# Tuning a minibinder against bacterial NusG

The starting design is a 71-residue, three-helix minibinder that sits against two regions of its target, the bacterial transcription termination/antitermination protein NusG. All structures here are computed, as is every verdict on whether binding rises, falls or holds; nothing is measured.

Target: MSKRWYVVHTYSGYENRVKSDLEHRIETMGMQDRIFDIEIPMERVTEIKEGGKRETKDSKIFPGYVLVRMEMDDDAWTCLRNTPGVTGFLGGNGKPAPLSRDEYNKMTRRPGKGDSPKRTSVDIQVGTSVRVTDGPLTDFDGKVSEVNTEAGKLKVTLMIFGRETPVELDFNQVAVIA

Starting binder: SRYRRAYRRAARAGLRVLRDVLEETPGESREERFDIAHRRLEAAFAGVEDARMVRSLMLQLMILLGALRAQ

Predicted complex (target, then binder):
Amino acid sequence: MSKRWYVVHTYSGYENRVKSDLEHRIETMGMQDRIFDIEIPMERVTEIKEGGKRETKDSKIFPGYVLVRMEMDDDAWTCLRNTPGVTGFLGGNGKPAPLSRDEYNKMTRRPGKGDSPKRTSVDIQVGTSVRVTDGPLTDFDGKVSEVNTEAGKLKVTLMIFGRETPVELDFNQVAVIA
Amino acid sequence: SRYRRAYRRAARAGLRVLRDVLEETPGESREERFDIAHRRLEAAFAGVEDARMVRSLMLQLMILLGALRAQ
Repeated sequence: MSKRWYVVHTYSGYENRVKSDLEHRIETMGMQDRIFDIEIPMERVTEIKEGGKRETKDSKIFPGYVLVRMEMDDDAWTCLRNTPGVTGFLGGNGKPAPLSRDEYNKMTRRPGKGDSPKRTSVDIQVGTSVRVTDGPLTDFDGKVSEVNTEAGKLKVTLMIFGRETPVELDFNQVAVIA
Repeated sequence: SRYRRAYRRAARAGLRVLRDVLEETPGESREERFDIAHRRLEAAFAGVEDARMVRSLMLQLMILLGALRAQ
């Protein structure tokens, strides 16, 4: 059995409580061999407070979502489901579906240092018109606003709900259009 | 293909959910908006059998919801 990351949904505001309770349940139920890490995705946010002062704080990237690294089996599943505040696993009809490496990195906003070569198209530069070919925004058209060849990422400005919205995409998620 | 059509149909339904949530929650907190979006996406995808498709769509749509709020 391999160790995989799963997304657990909680009541909003219960993330830290669920983490603490689950850590306790892992110890009392002897689940240290199956449940290894619990992570609440956080990002640093700088706010301008009253009086113009800047304040930096940690903010939850995904309120209500907790990441758990585990080997999935009936006992581990039951341990998680019985933890107070857990509403279920993220997946179709509540069935657990493990995260890919890319999905984990996106949820945690960890920098993707290239462990393997990424294919880079030399035809894509700032101002290039592209069509999205993968993901929920498939068939949207937009213009490239940033290119990060080291990370293999693009920012593409799309029109979404009447708003110009910059979206981060991989080079392989777009196709150039004249 | 049958898979690509199902994916596109589900993705469009999910985008509509996000649009509705943004229009219907102008005063709600970020946490409240995420809770509403999660529940409505879950309901919208209840008939989709492919658990991996649902998880992928929900994650990407929630990432998009976060980006739209940054404006």

Helix 1 lies along the target's G135, P136, F140 and F161. Helix 2 faces target H9, S12, F62, P63 and Y65. Helix 3 spans both regions, running from target L90 and E103 to I160 and T165.

Each candidate is made from, and compared with, the best design so far, which I call the reference. Edits always refer to the binder.

## 1. L18V and R30P

With L18V and R30P, predicted binding goes down. In helix 1, the shorter V18 only grazes target F161, which leucine rested against. In helix 2, proline gives up R30's hydrogen bonds to the backbone of target K60 and I61, along with its contact with target P63. Either loss could matter, and the reference stays.

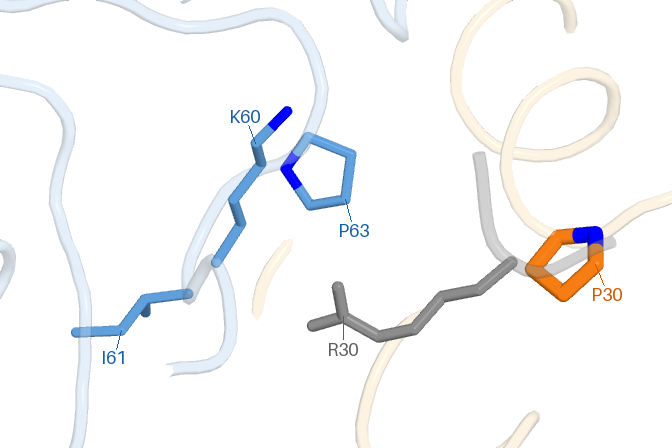
R30P beside target K60, I61 and P63, with the old side chain gray, the new one orange and target residues blue. These views use one predicted model apiece and draw its polar contacts as dashes; the text goes by what most predictions agree on, which may be fewer bonds.

## 2. L22F and L64T

Carrying L22F and L64T, the binder is expected to attach about as firmly as before. F22 keeps target F161 and also reaches R163, while the smaller, more polar T64 in helix 3 loosens its contact with target L137. A gain may be offsetting a loss. Neither edit is kept.

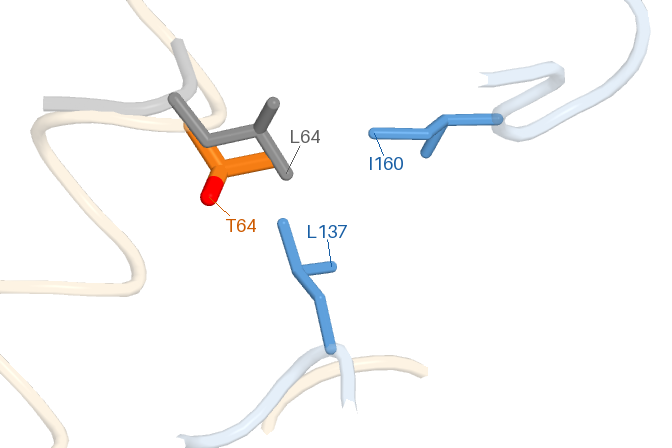
L64T near target L137 and I160.

## 3. R8W and L15I

R8W with L15I should come out about level with the reference. Tryptophan forfeits the salt bridge to target D139, while I15 stays hydrophobic and shifts from target F140 to F161. The salt bridge therefore looks dispensable, at least in this pairing. The reference is unchanged.

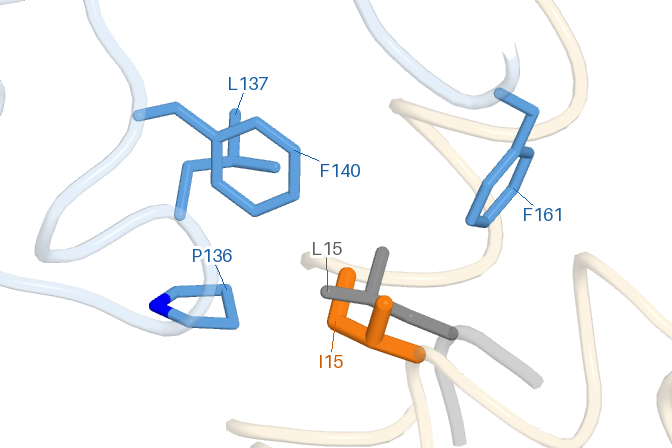
L15I among target P136, L137, F140 and F161.

## 4. R30V, H38M, R52W and M58T

The complex bearing R30V, H38M, R52W and M58T is predicted to be much looser. M38 still lies against target H9 and Y65 but lacks histidine's hydrogen bond to Y65, and V30 loses the arginine's backbone bonds. T58 puts a small polar group against hydrophobic target L90. W52 gains contact with target A97 and P98, apparently too little to compensate. No single culprit can be identified, and all four are dropped.

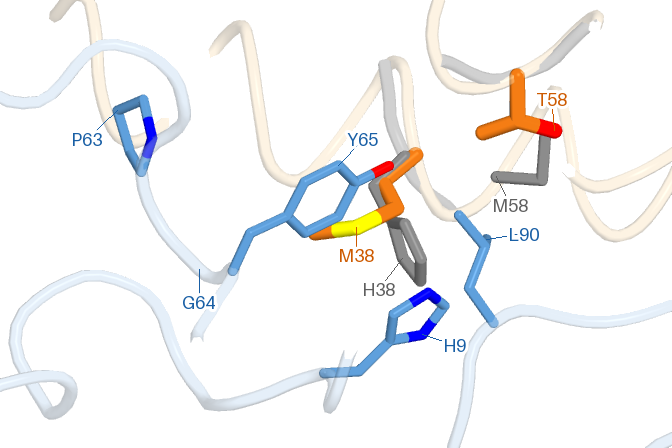
H38M and M58T with target H9, P63, Y65 and L90.

## 5. L15F, E31Q, V54F and L59K

Introduced together, L15F, E31Q, V54F and L59K impair predicted binding. Both phenylalanines broaden their contacts, F15 around target P136 and F161, and F54 onto target L90. Q31 moves from target P63 to S12. K59, however, trades target L90, E103 and M107 for F62, and binder R30 loses its backbone bonds. A charge in leucine's largely hydrophobic site is a plausible cost. The candidate is set aside.

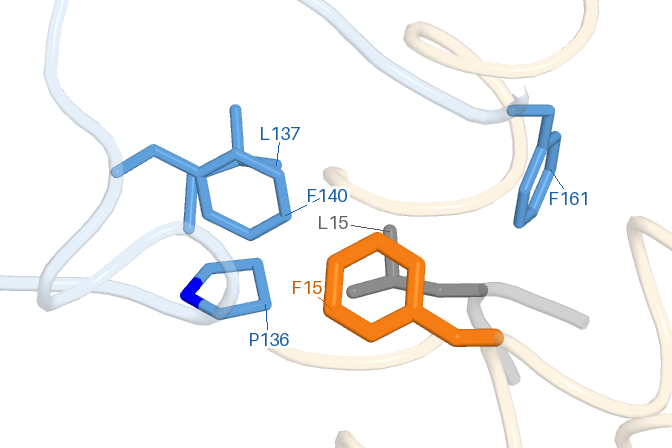
L15F against target P136, L137, F140 and F161.

## 6. Y7V, E31A and V54M

With Y7V, E31A and V54M, the modelled binder holds the target roughly as firmly. V7 falls short of target G135, but A31 still meets target P63, and M54 covers target G91 and G92 as valine did. These positions seem to allow some variation. Nothing carries forward.

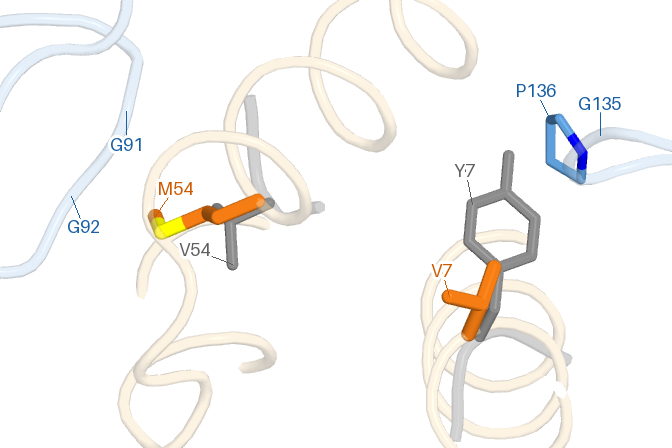
V54M and Y7V with target G91, G92, G135 and P136.

## 7. M58I and L61Y

What M58I and L61Y do to predicted binding is raise it. Both helix 3 positions keep their partners, I58 on target L90 and Y61 on target P136, while binder L64 gains target I160. The stiffer, branched isoleucine may fit better than methionine, though the contacts don't establish which edit helps. This becomes the reference.

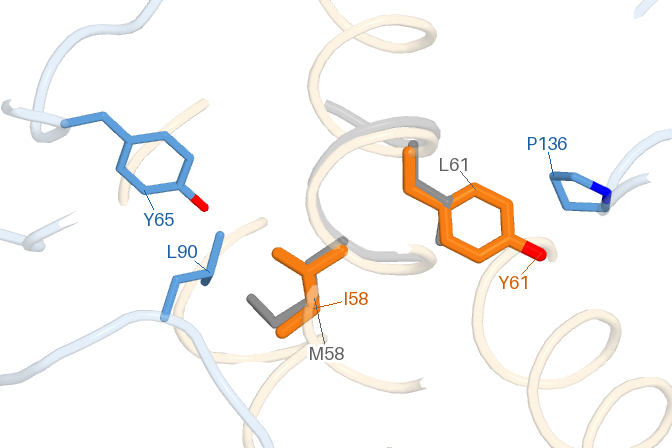
M58I and L61Y with target Y65, L90 and P136.

## 8. A11L, F34W and R69N

A binder carrying A11L, F34W and R69N is expected to attach less firmly. The bulkier L11 shifts from target P136 to G135, and W34 keeps target P63 but loses F62. N69 removes a positive charge near target R163, which ought to be favorable, so I suspect the larger side chains fit poorly. The reference stands.

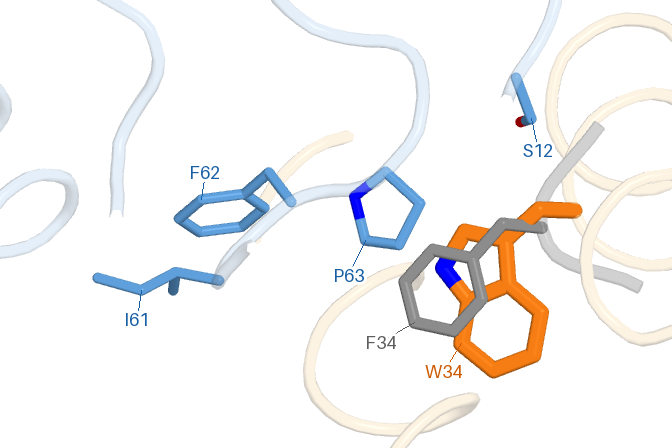
F34W near target S12, I61, F62 and P63.

## 9. F34R, M62Q and I63Q

F34R, M62Q and I63Q together should finish ahead of the reference. Each replaces a hydrophobic side chain with one that hydrogen-bonds: R34 to target S12, Q62 to target Y65, and Q63 to the backbone of target I61. All retain some packing, so they plausibly suit a surface mixing rings with exposed polar groups. Binder R30 loses its target contacts here, suggesting they are replaceable. All three edits carry forward.

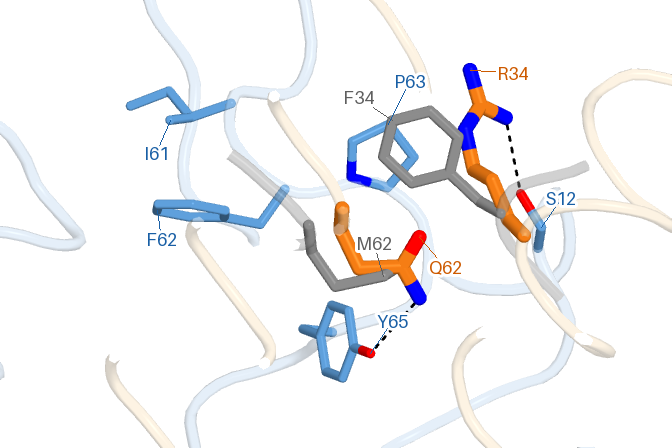
F34R and M62Q with target S12, I61, F62, P63 and Y65.

## 10. L15N and R55Q

With L15N and R55Q, the modelled complex is far looser. N15 bonds to the backbone of target P136 but abandons the rings of F140 and F161. In helix 3, Q55 keeps target L90 and a hydrogen bond to E103, yet loses the salt bridge, the contact with target L99 and the backbone bonds to A97 and P98. The new bonds seem poor substitutes, and both edits are discarded.

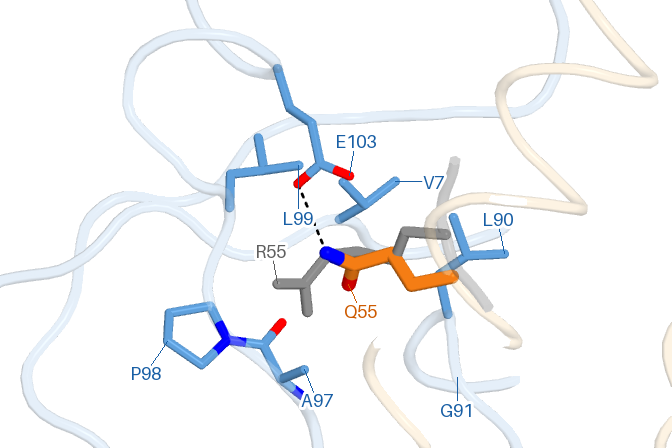
R55Q among target L90, A97, P98, L99 and E103.

## 11. E31D, R33Q, F45I and Y61L

Combining E31D, R33Q, F45I and Y61L improves predicted binding. The shorter D31 adds a hydrogen bond to target S12, which glutamate only rested against. Positions 33 and 45 have no lasting target contact before or after, so any effect is presumably indirect. Position 61 returns to leucine, still on target P136, so tyrosine appears unnecessary there. The set becomes the new reference.

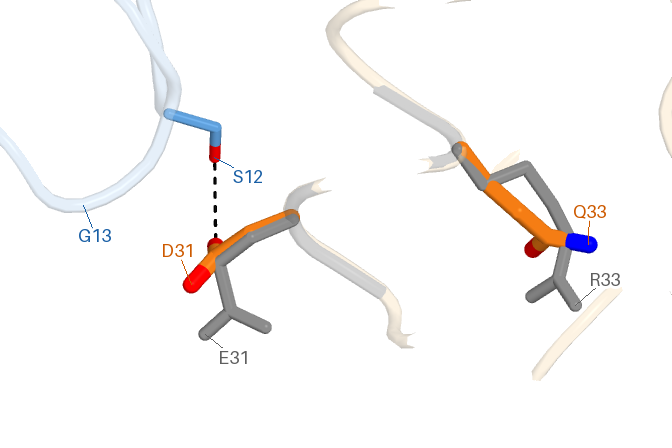
E31D and R33Q with target S12 and G13.

## 12. L18Y and A67F

With L18Y and A67F, the binder is predicted to hold the target much less firmly. Neither ring finds a real partner: Y18 loses leucine's light touch on target F161, and F67 merely brushes target P166 and E168. Meanwhile, binder D31 and R34 lose their hydrogen bonds to target S12, suggesting that the added bulk shifts the whole binder. Neither edit is kept.

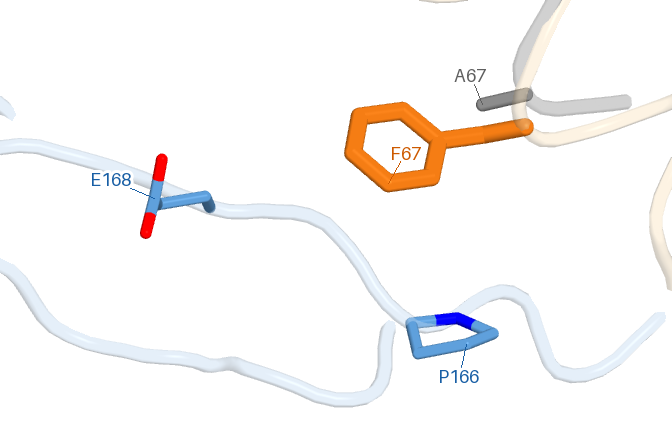
A67F near target P166 and E168, with the old binder laid onto the new pose.

## 13. V48I and A67V

Under V48I and A67V, computed binding stays about where it is. In the loop before helix 3, I48 loses the backbone hydrogen bond to target N93. V67 skims target T165 and P166 as alanine did, while binder Q71 gains hydrogen bonds nearby and L68 loses one. Modest enlargement seems tolerated at these edges, but the reference remains.

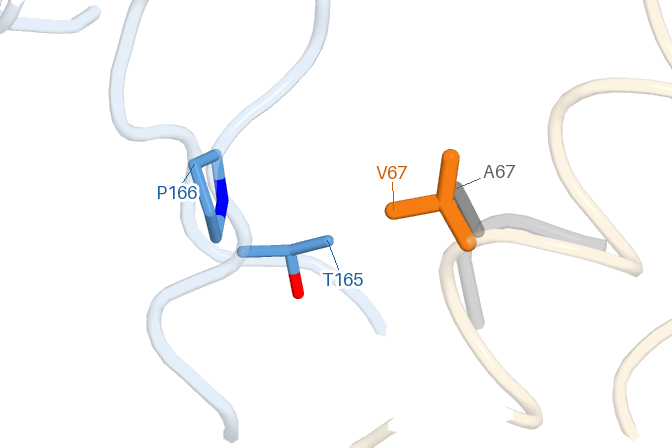
A67V beside target T165 and P166.

## 14. Y7F, A11H, D31F and A46V

Carrying Y7F, A11H, D31F and A46V, the binder is expected to attach far less firmly. No reliable bound structure emerges, so the new contacts are unknown. F31 cannot supply aspartate's hydrogen bond to target S12, and H11 may crowd target P136. Y7F removes a hydroxyl near target G135, and A46V enlarges a loop residue near target N93. All are dropped.

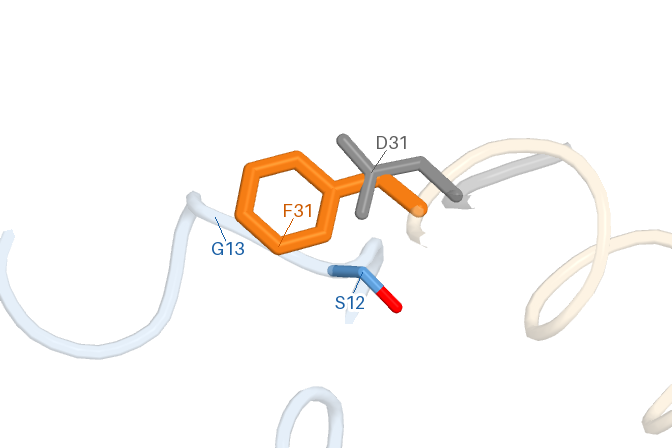
D31F with target S12 and G13.

## 15. E42L, I58T, L59V and L68I

E42L, I58T, L59V and L68I should land far behind the reference. The placement is again too uncertain to read contacts from. E42 had only brushed the target, but I58 and L59 covered target L90, and L68 sat against target I160, F161 and T165. Shrinking or reshaping these hydrophobic side chains may undermine helix 3's fit. None is kept.

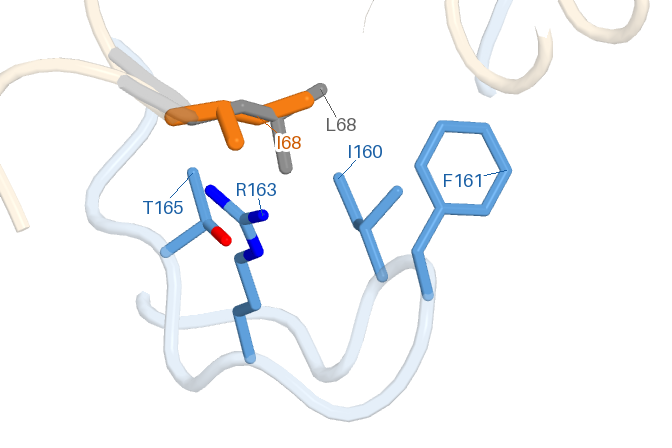
L68I near target I160, F161, R163 and T165, with the variant laid onto the earlier design's pose.

## The resulting design

Candidate 11 is the best overall, with a confidently modelled interface and much better predicted binding than the start. It carries E31D, R33Q, F34R, F45I, M58I, M62Q and I63Q.

Final binder: SRYRRAYRRAARAGLRVLRDVLEETPGESRDEQRDIAHRRLEAAIAGVEDARMVRSLILQLQQLLGALRAQ

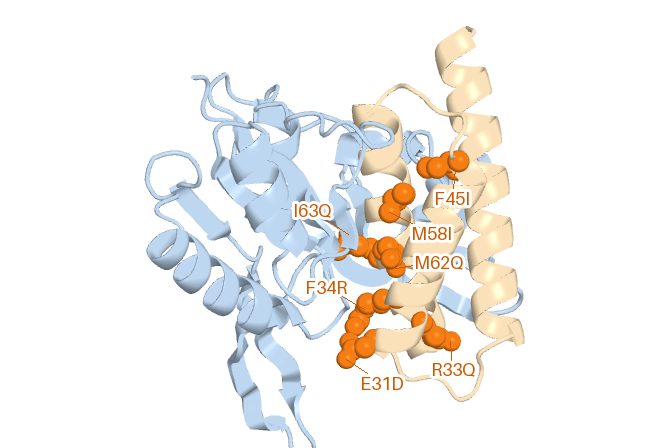
The final complex, target pale blue and binder pale orange, with side chains that differ from the start as orange spheres.

## What this target wants

Because the edits came in groups, these preferences are inferences. Around target S12, I61 and Y65, the predictions favor hydrogen-bonding side chains: binder D31, R34, H38, Q62 and Q63. They also favor keeping binder R55, whose length and charge let it reach target E103 and the A97–P98 backbone.

Elsewhere they favor medium-sized hydrophobic residues: binder I58 and L59 on target L90, L15 on target F140 and F161, and L61, L64 and L68 along target P136, L137 and I160.

They disfavor combinations that put polar or charged residues at binder positions 15, 58 or 59, bulk at 11, or aromatic rings at 18, 31 or 67. On this surface, extra contact alone does not reliably improve predicted binding.